The surface that this antibody Fv covered was a patch of helix, strand and loop, where hydrophobic side chains lay among acidic and basic ones. It belonged to a VapC family toxin from a Bacteroidota type II toxin-antitoxin system.

Target: MNGNKVVLDSNIIIYLTKKQVEGTFLLNYDEVYVSIVAYMEVLGFHFTDPQEQQGTEEFLRQVEIIHTDFLIADFVIGYRKTRKIKLPDAITLATARRLNADLITVNEQDFRGLDPLVRIVVPPLIDR

Starting antibody: VH: EVQLVESGGSVVQPGRALRLSCAASGIELFLQSMYWVRQAPGKGLEWLGVIGAFRRSTYYADSVKGRFTISRDNSKNTLYLQMNSLRIEDTAVYYCAKGRRSRGRPYYVMDVWGQGTTVTVSS VL: QSVLTQPRSVSGSPGQSVTISCTGTSSDVGGGYYISWYQQHPGKAPKFMIYDDSIRESGVPDRFSGSKSGNTASLIISGLQAEDEADYYCSSSEDDTNHVFGGGTQLTVL

This is the structural model for those sequences.
């Protein structure tokens, strides 16, 4: 497990731009990644506030976007045989496994125990 | 709208030090790779260095390594260039620029630039 | 060493097309690196125009286009207008730690 790398799920990205988590947890990582499917989920979201959309787009321009490959696919297939997990979530977890990265999420229960080689991190929520 | 405003340029003598500032608005600096670029009178653009986003380090062009230091103050949302042991050839307009990845790839472009601040090093 | 070579100057007449070249080594331009282009009017800061060899930044007129073949990237300006008179720089990078600018090309509109 390498504590220098992190993959963000789609919900954590939305929470960052809405100021629902402090972005300072990112100062613990050299490399910040987002899977291509989380990228699509976040930017395909209908934002009602143009400033939030703009902030989200700007944030995503600072991170490396990871496309799927057959190594990620093999992890995803294994996860979905083990547990009923949504395909985008399985891809995000598999991306973290592929990169030897932490996974940061607001919904630890979606991932708990599915891949013991991926450290799941839940940052504190900002009240209000 | 992202805006960058440089300040601190002046006329100084060789061997002196000077600190430039780059105030940012519309972004949080710790989330960005930030660059310094200079342009001597009548010359092209010269990349000087970067302070990386997140926990990433600073890196410098060989021409200024050891003399210049890039830092940021996240509480003031301000980028700094500390220039020590200034030389006449350091005379230039100094720009700060915001980096971004090109469509999520590992390489970068400089998508927003400040208007520049002028440093003149002369006896 | 990474060096991006541009012609010192090019010129064209209004309504014509001009091409500004940016030549590197196979490890720069031809080796999977991407080229960006910047426009600079006199006394002004550079303006980001083209990335990924050929993609226009938002707000850039479609008469500006980019391409790459072998070790040479090209900025093509069609329907040349007087306000296109400026200096143009190509740039490449491998990551956020290594950035190179070309020497710049002065475009004159006659």
């Amino acid at each position: 497990m390498n504590g220098n790398k992190v993959v963000l799920d789609s919900n954590i990205i939305i929470y960052l731009t809405k100021k629902q988590v402090e972005g300072t947890f990112l100062l613990n990582y050299d490399e910040v990644y987002v899977s291509i499917v989380a990228y699509m989920e976040v930017l395909g979201f209908h934002f009602t506030d143009p400033q939030e959309q703009q902030g989200t787009e700007e944030f995503l321009r600072q991170v490396e976007i990871i496309h799927t490959d057959f190594l990620i696919a093999d992890f995803v297939i294994g996860y979905r045989k083990t547990r009923k997990i949504k395909l985008p979530d399985a891809i995000t977890l598999a991306t973290a496994r592929r990169l030897n990265a932490d996974l940061i999420t607001v919904n630890e229960q979606d991932f708990r125990g599915l891949d013991p080689l991926v450290r799941i991190v839940v940052p504190p929520l900002i009240d209000r | 709208e992202v805006q960058l405003v440089e300040s601190g340029g002046s006329v100084v003598q060789p061997g002196r030090a000077l600190r430039l500032s780059c105030a940012a608005s519309g972004i949080e600096l710790f989330l960005q790779s930030m660059y310094w670029v200079r342009q001597a009178p009548g010359k092209g653009l010269e990349w000087l260095g970067v302070i990386g986003a997140f926990r990433r380090s600073t890196y410098y062009a060989d021409s200024v390594k050891g003399r210049f230091t890039i830092s940021r103050d996240n509480s003031k949302n301000t980028l700094y260039l500390q220039m020590n042991s200034l030389r006449i050839e350091d005379t230039a307009v100094y720009y700060c620029a915001k980096g971004r990845r090109s469509r999520g790839r590992p390489y970068y472009v400089m998508d927003v630039w400040g208007q520049g601040t002028t440093v003149t090093v002369s006896s | 060493q990474s060096v991006l070579t541009q012609p010192r100057s090019v010129s064209g007449s209004p309504g014509q097309s001009v091409t500004i070249s940016c030549t590197g080594t196979s490890s720069d331009v031809g080796g999977g690196y991407y080229i960006s282009w910047y426009q600079q009017h006199p006394g002004k800061a550079p303006k980001f125009m083209i990335y990924d060899d050929s993609i226009r930044e938002s707000g850039v007129p479609d008469r500006f286009s980019g391409s790459k073949s072998g070790n040479t990237a090209s900025l093509i300006i069609s329907g040349l207008q007087a306000e296109d008179e400026a200096d143009y720089y190509c740039s490449s990078s491998e990551d956020d730690t290594n950035h190179v600018f070309g020497g710049g090309t002065q475009l004159t509109v006659l």

All structures and binding changes here came from prediction, not measurement. Numbering runs sequentially along each chain. Antibody residues carry HC or LC, for heavy or light chain, and unprefixed residues are the target's. The starting contacts all came from the HC loops. Each design was compared with the parent sequence, the best one so far.

## Design 1: HC S33T and R55K

HC S33 grazed Q62, while HC R55, in CDR-H2, hydrogen-bonded to N4, N28 and Y29 and formed a salt bridge with D30. With threonine and lysine there, the binder was a weaker predicted hit than the parent sequence. The threonine's backbone bonded to Q62, and the lysine kept the bridge but lost N28. Neither change could be blamed alone.

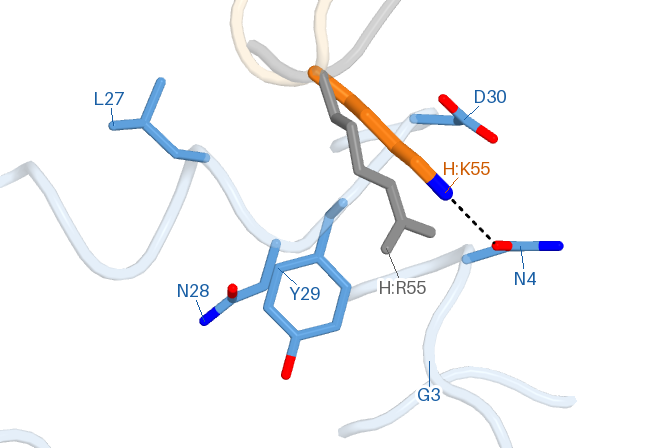
HC R55K near N4, N28, Y29 and D30, with the old side chain gray, the new one orange and target residues blue. Each close-up shows one of several predicted models, with close polar atoms joined by dashes; only those that persist from model to model count as bonds in the text.

## Design 2: HC R56K and G104R

HC R56 lay against D30 and paired with E31, and HC G104, in CDR-H3, bonded backbone to backbone with I65. With both changed, modelled recognition deteriorated. The E31 and I65 links disappeared, and HC R101 loosened its hold on R61 and Q62. Perhaps replacing glycine distorted the loop.

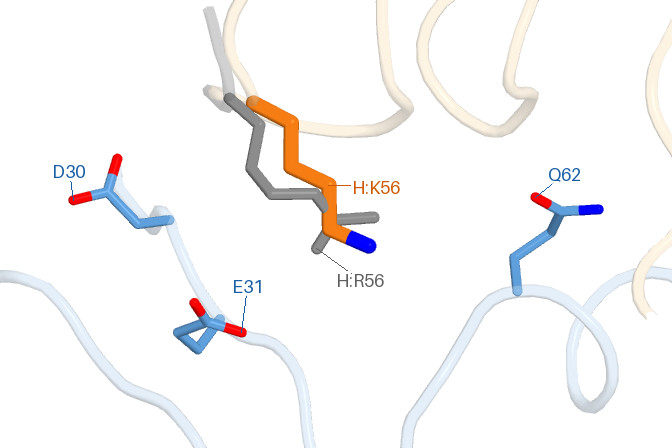
HC R56K with D30, E31 and Q62.

## Design 3: HC R55V

Valine replaced the arginine that engaged N4 and N28 through D30. This made for a worse predicted binder. It still rested on Y29 and D30 but formed no polar bonds, a loss that new Q62 contacts elsewhere apparently could not repay.

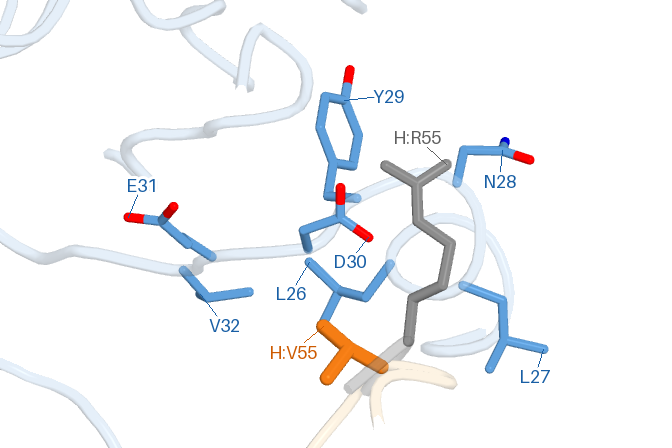
HC R55V beside the target stretch from L26 to V32.

## Design 4: HC G99S and R100E

The HC G99 backbone bonded to Q62, and HC R100 sat against the like-charged R61. The variant was predicted to bind far worse. It could not be placed reliably on the target, so contacts offered no explanation, however attractive an acid facing R61 might seem.

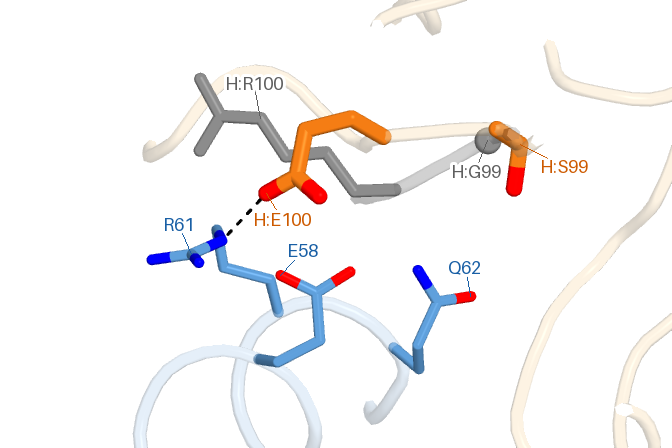
HC G99S and R100E with E58, R61 and Q62.

## Design 5: HC R55W

Tryptophan took the arginine's place among N4, N28, Y29 and D30. The result was a far weaker computed hit than the parent sequence. No dependable binding arrangement emerged; a bulky, rigid ring may have fitted this polar loop poorly.

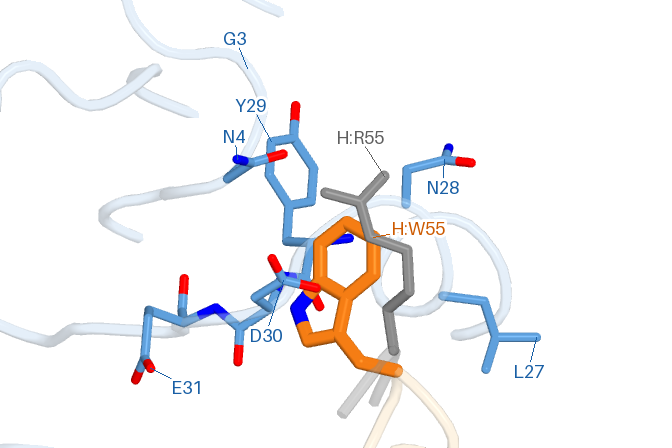
HC R55W, laid onto the parent's pose, near N4 and L27 through E31.

## Design 6: HC R100F and M110I

HC R100 held its positive charge close to R61, while HC M110 had no lasting target contact. With phenylalanine and isoleucine, predicted recognition improved, and both entered the parent sequence. The ring still leaned on R61, which now formed a salt bridge with HC D111, and the isoleucine stayed clear. Relief of repulsion was a plausible reason, though the changes were not separated.

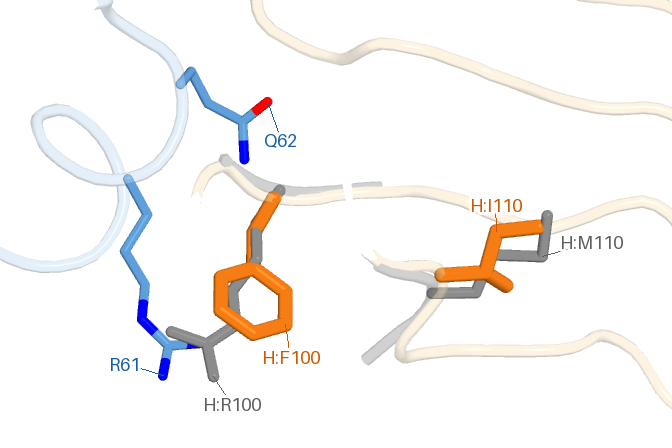
HC R100F and M110I with R61 and Q62.

## Design 7: HC R55N and P106L

HC R55 now reached L27 as well as its earlier partners, and HC P106 brushed E64. Changing both made for a worse modelled binder. Asparagine bonded to Y29 and D30 but lost N4, L27 and N28, presumably for lack of reach. The leucine found no steady partner.

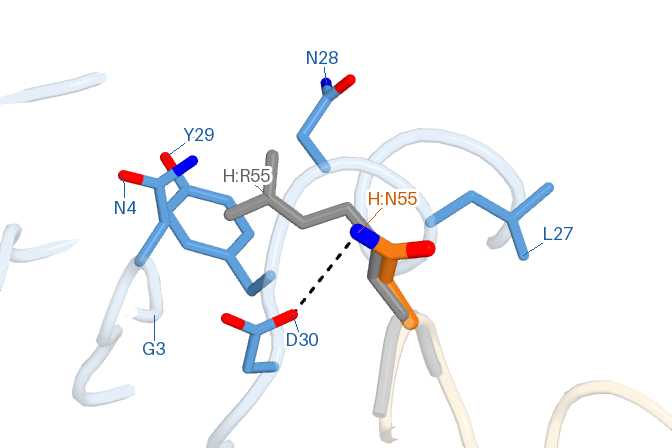
HC R55N near N4 and L27 through D30.

## Design 8: HC F54S and D111N

HC F54 nestled against L26 and V32, and HC D111 paired with R61. This variant was expected to bind far worse. Serine only skimmed the surface, asparagine lost the salt bridge, and HC R55 let go of L27 and N28. Lost hydrophobic packing and lost charge pairing could both have mattered.

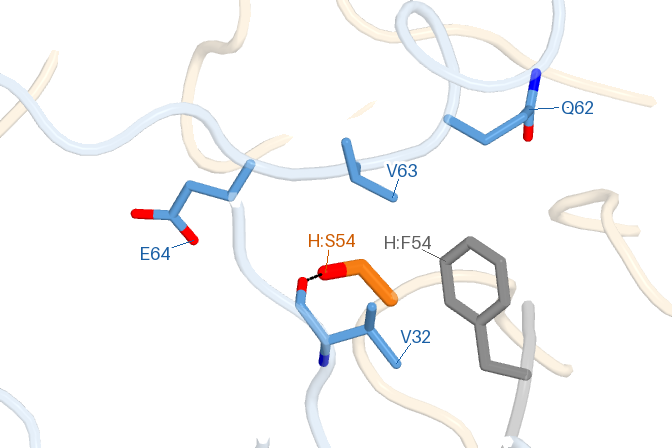
HC F54S near V32, Q62, V63 and E64, with the parent laid onto the new pose.

## Design 9: HC F54H and G99F

Histidine replaced the ring touching L26 and V32, and phenylalanine replaced the glycine bonded to Q62. The binder was a far weaker predicted hit. Its position was too uncertain to read contacts, but a more polar ring or crowding at the glycine site might have been responsible.

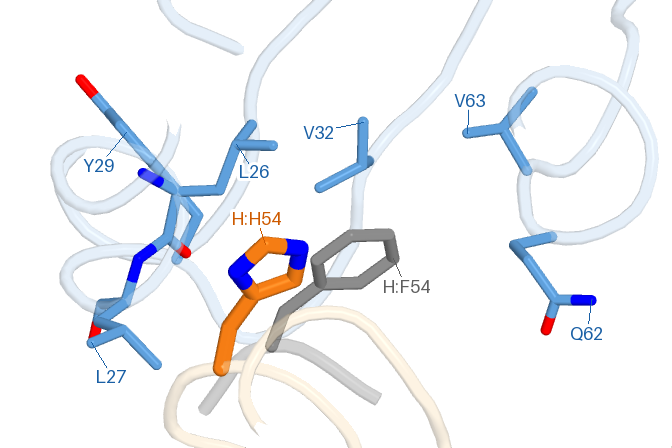
HC F54H, laid onto the parent's pose, near L26, V32 and V63.

## Design 10: HC F54Y and R55L

These neighbours covered L26 and V32, and N4 and L27 through D30, respectively. Once they were changed, computed recognition deteriorated. Tyrosine kept the packing and added F59, Q62 and V63, but leucine held nothing steadily, and HC R56 lost E31. The polar losses seemingly outweighed the broader packing.

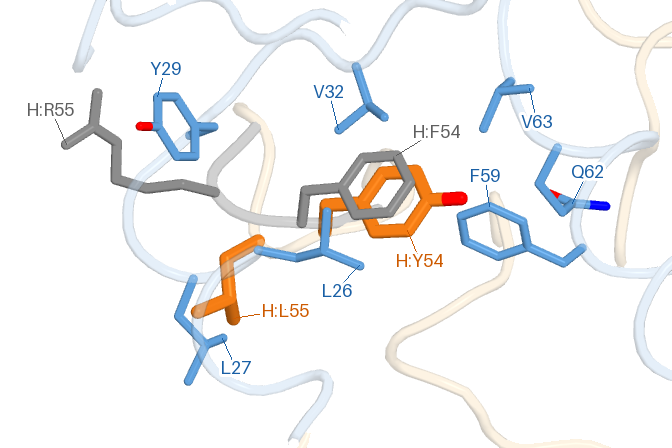
HC F54Y and R55L with L26, V32, F59, Q62 and V63.

## Design 11: HC R55K

Lysine alone now replaced the arginine spanning N4 and L27 through D30. It made for an essentially unchanged predicted binder, and the parent sequence stood. The N4 bond and D30 bridge went, but packing along N28 to D30 and the Y29 backbone bond survived, which was apparently enough.

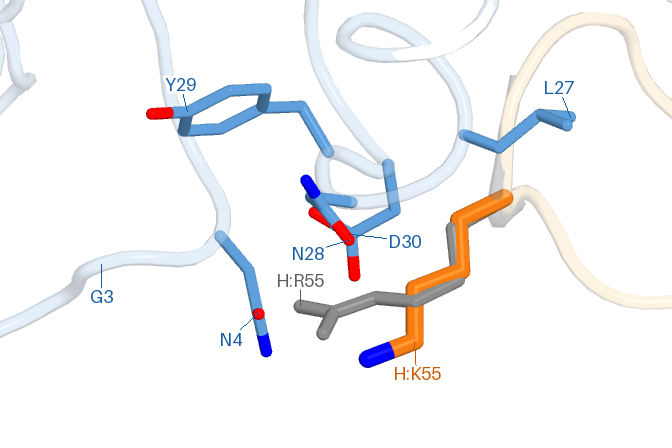
HC R55K near N4 and L27 through D30.

## Design 12: HC R56G

HC R56 lay on D30 and formed a salt bridge with E31. The glycine variant was predicted to bind better, and it became the parent sequence. Glycine had no stable contact itself, but HC S57 gained a hydrogen bond to D30. A more flexible backbone may have let the loop settle.

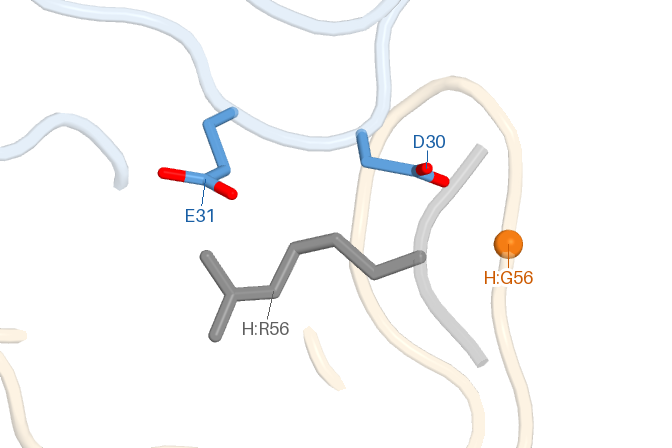
HC R56G beside D30 and E31.

## Design 13: HC R105D and P106V

Both original residues made only glancing contact with E64. With aspartate and valine, the binder was a weaker modelled hit. Valine still grazed E64 and aspartate did not, possibly through repulsion between acids. New contacts from HC F54 to F59 and HC R101 to E64 did not explain the decline.

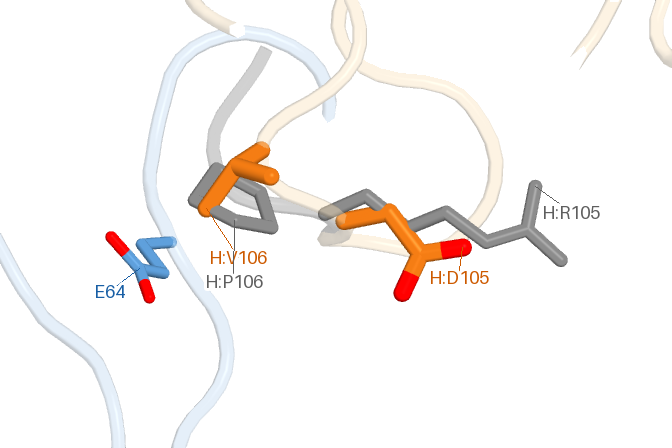
HC R105D and P106V beside E64.

## Design 14: HC G52R and R55K

HC G52 had no regular partner, while HC R55 bonded to G3, N4, N28, Y29 and D30. With these changes, predicted recognition improved, and both were kept. The new arginine formed a salt bridge with E31, and lysine held N4 and N28 through D30 without the D30 bridge. Since lysine alone had been neutral in an earlier parent, the E31 pairing was the likelier cause.

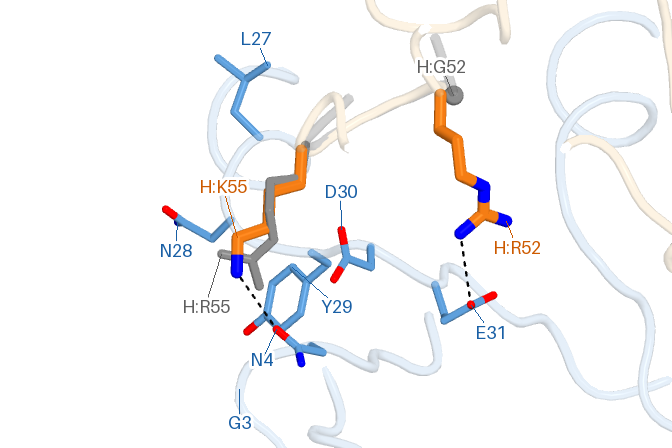
HC G52R and R55K near N4 and N28 through E31.

## Design 15: HC F100K and G104L

HC F100 rested on R61, and HC G104 bonded to the I65 backbone. Replacing them made for a far worse computed binder. Lysine scarcely reached R61, leucine lost I65, and HC R101 lost its Q62 bond. Renewed repulsion and a distorted loop could both have contributed, despite new bonds elsewhere to E64 and Y39.

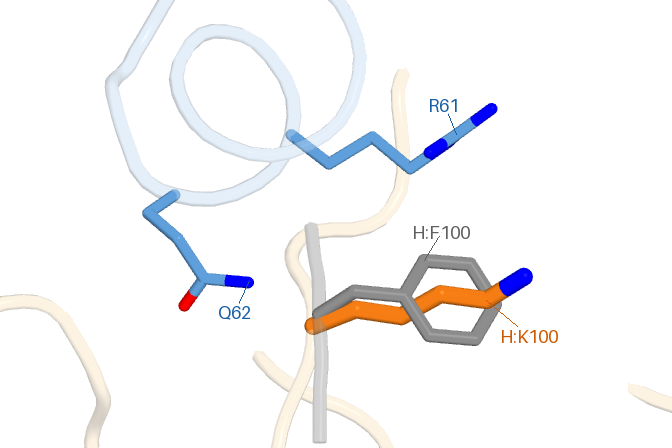
HC F100K with R61 and Q62.

## What the predictions favored

The best was design 14, carrying HC G52R, R55K, R56G, R100F and M110I. It had a confidently modelled interface and was predicted to bind far better than the start.

Final antibody: VH: EVQLVESGGSVVQPGRALRLSCAASGIELFLQSMYWVRQAPGKGLEWLGVIRAFKGSTYYADSVKGRFTISRDNSKNTLYLQMNSLRIEDTAVYYCAKGFRSRGRPYYVIDVWGQGTTVTVSS VL: QSVLTQPRSVSGSPGQSVTISCTGTSSDVGGGYYISWYQQHPGKAPKFMIYDDSIRESGVPDRFSGSKSGNTASLIISGLQAEDEADYYCSSSEDDTNHVFGGGTQLTVL

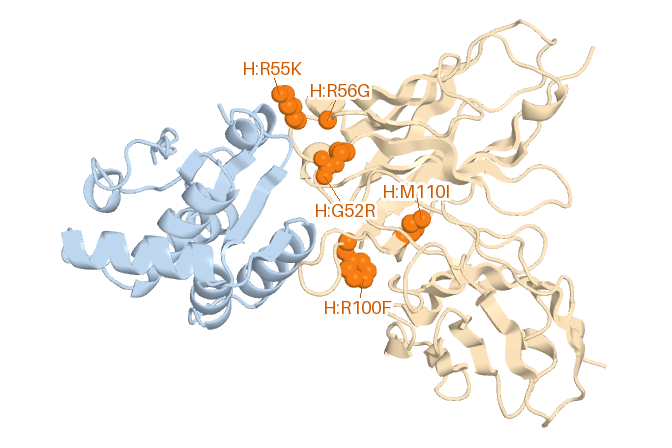
The final complex, with the target pale blue, the binder pale orange and side chains changed from the start as orange spheres.

For this target's hydrophobic patch, the predictions favored aromatic rings: HC F30 on G23 and L27, and HC F54 on L26, V32 and V63. Along the acidic edge, they favored a long, basic side chain at HC 55, arginine at HC 52 facing E31, and glycine at HC 56, with HC S57 bonding to D30.

Across the site, they favored an uncharged ring at HC 100 against R61, with HC Q32 holding Q62, and HC G99, R101 and G104 bonding along R61 to I65. They argued against short or hydrophobic residues at HC 55. On the evidence of paired changes only, they also argued against serine or histidine at HC 54, an acid at HC 105, and replacing HC G99 or HC G104.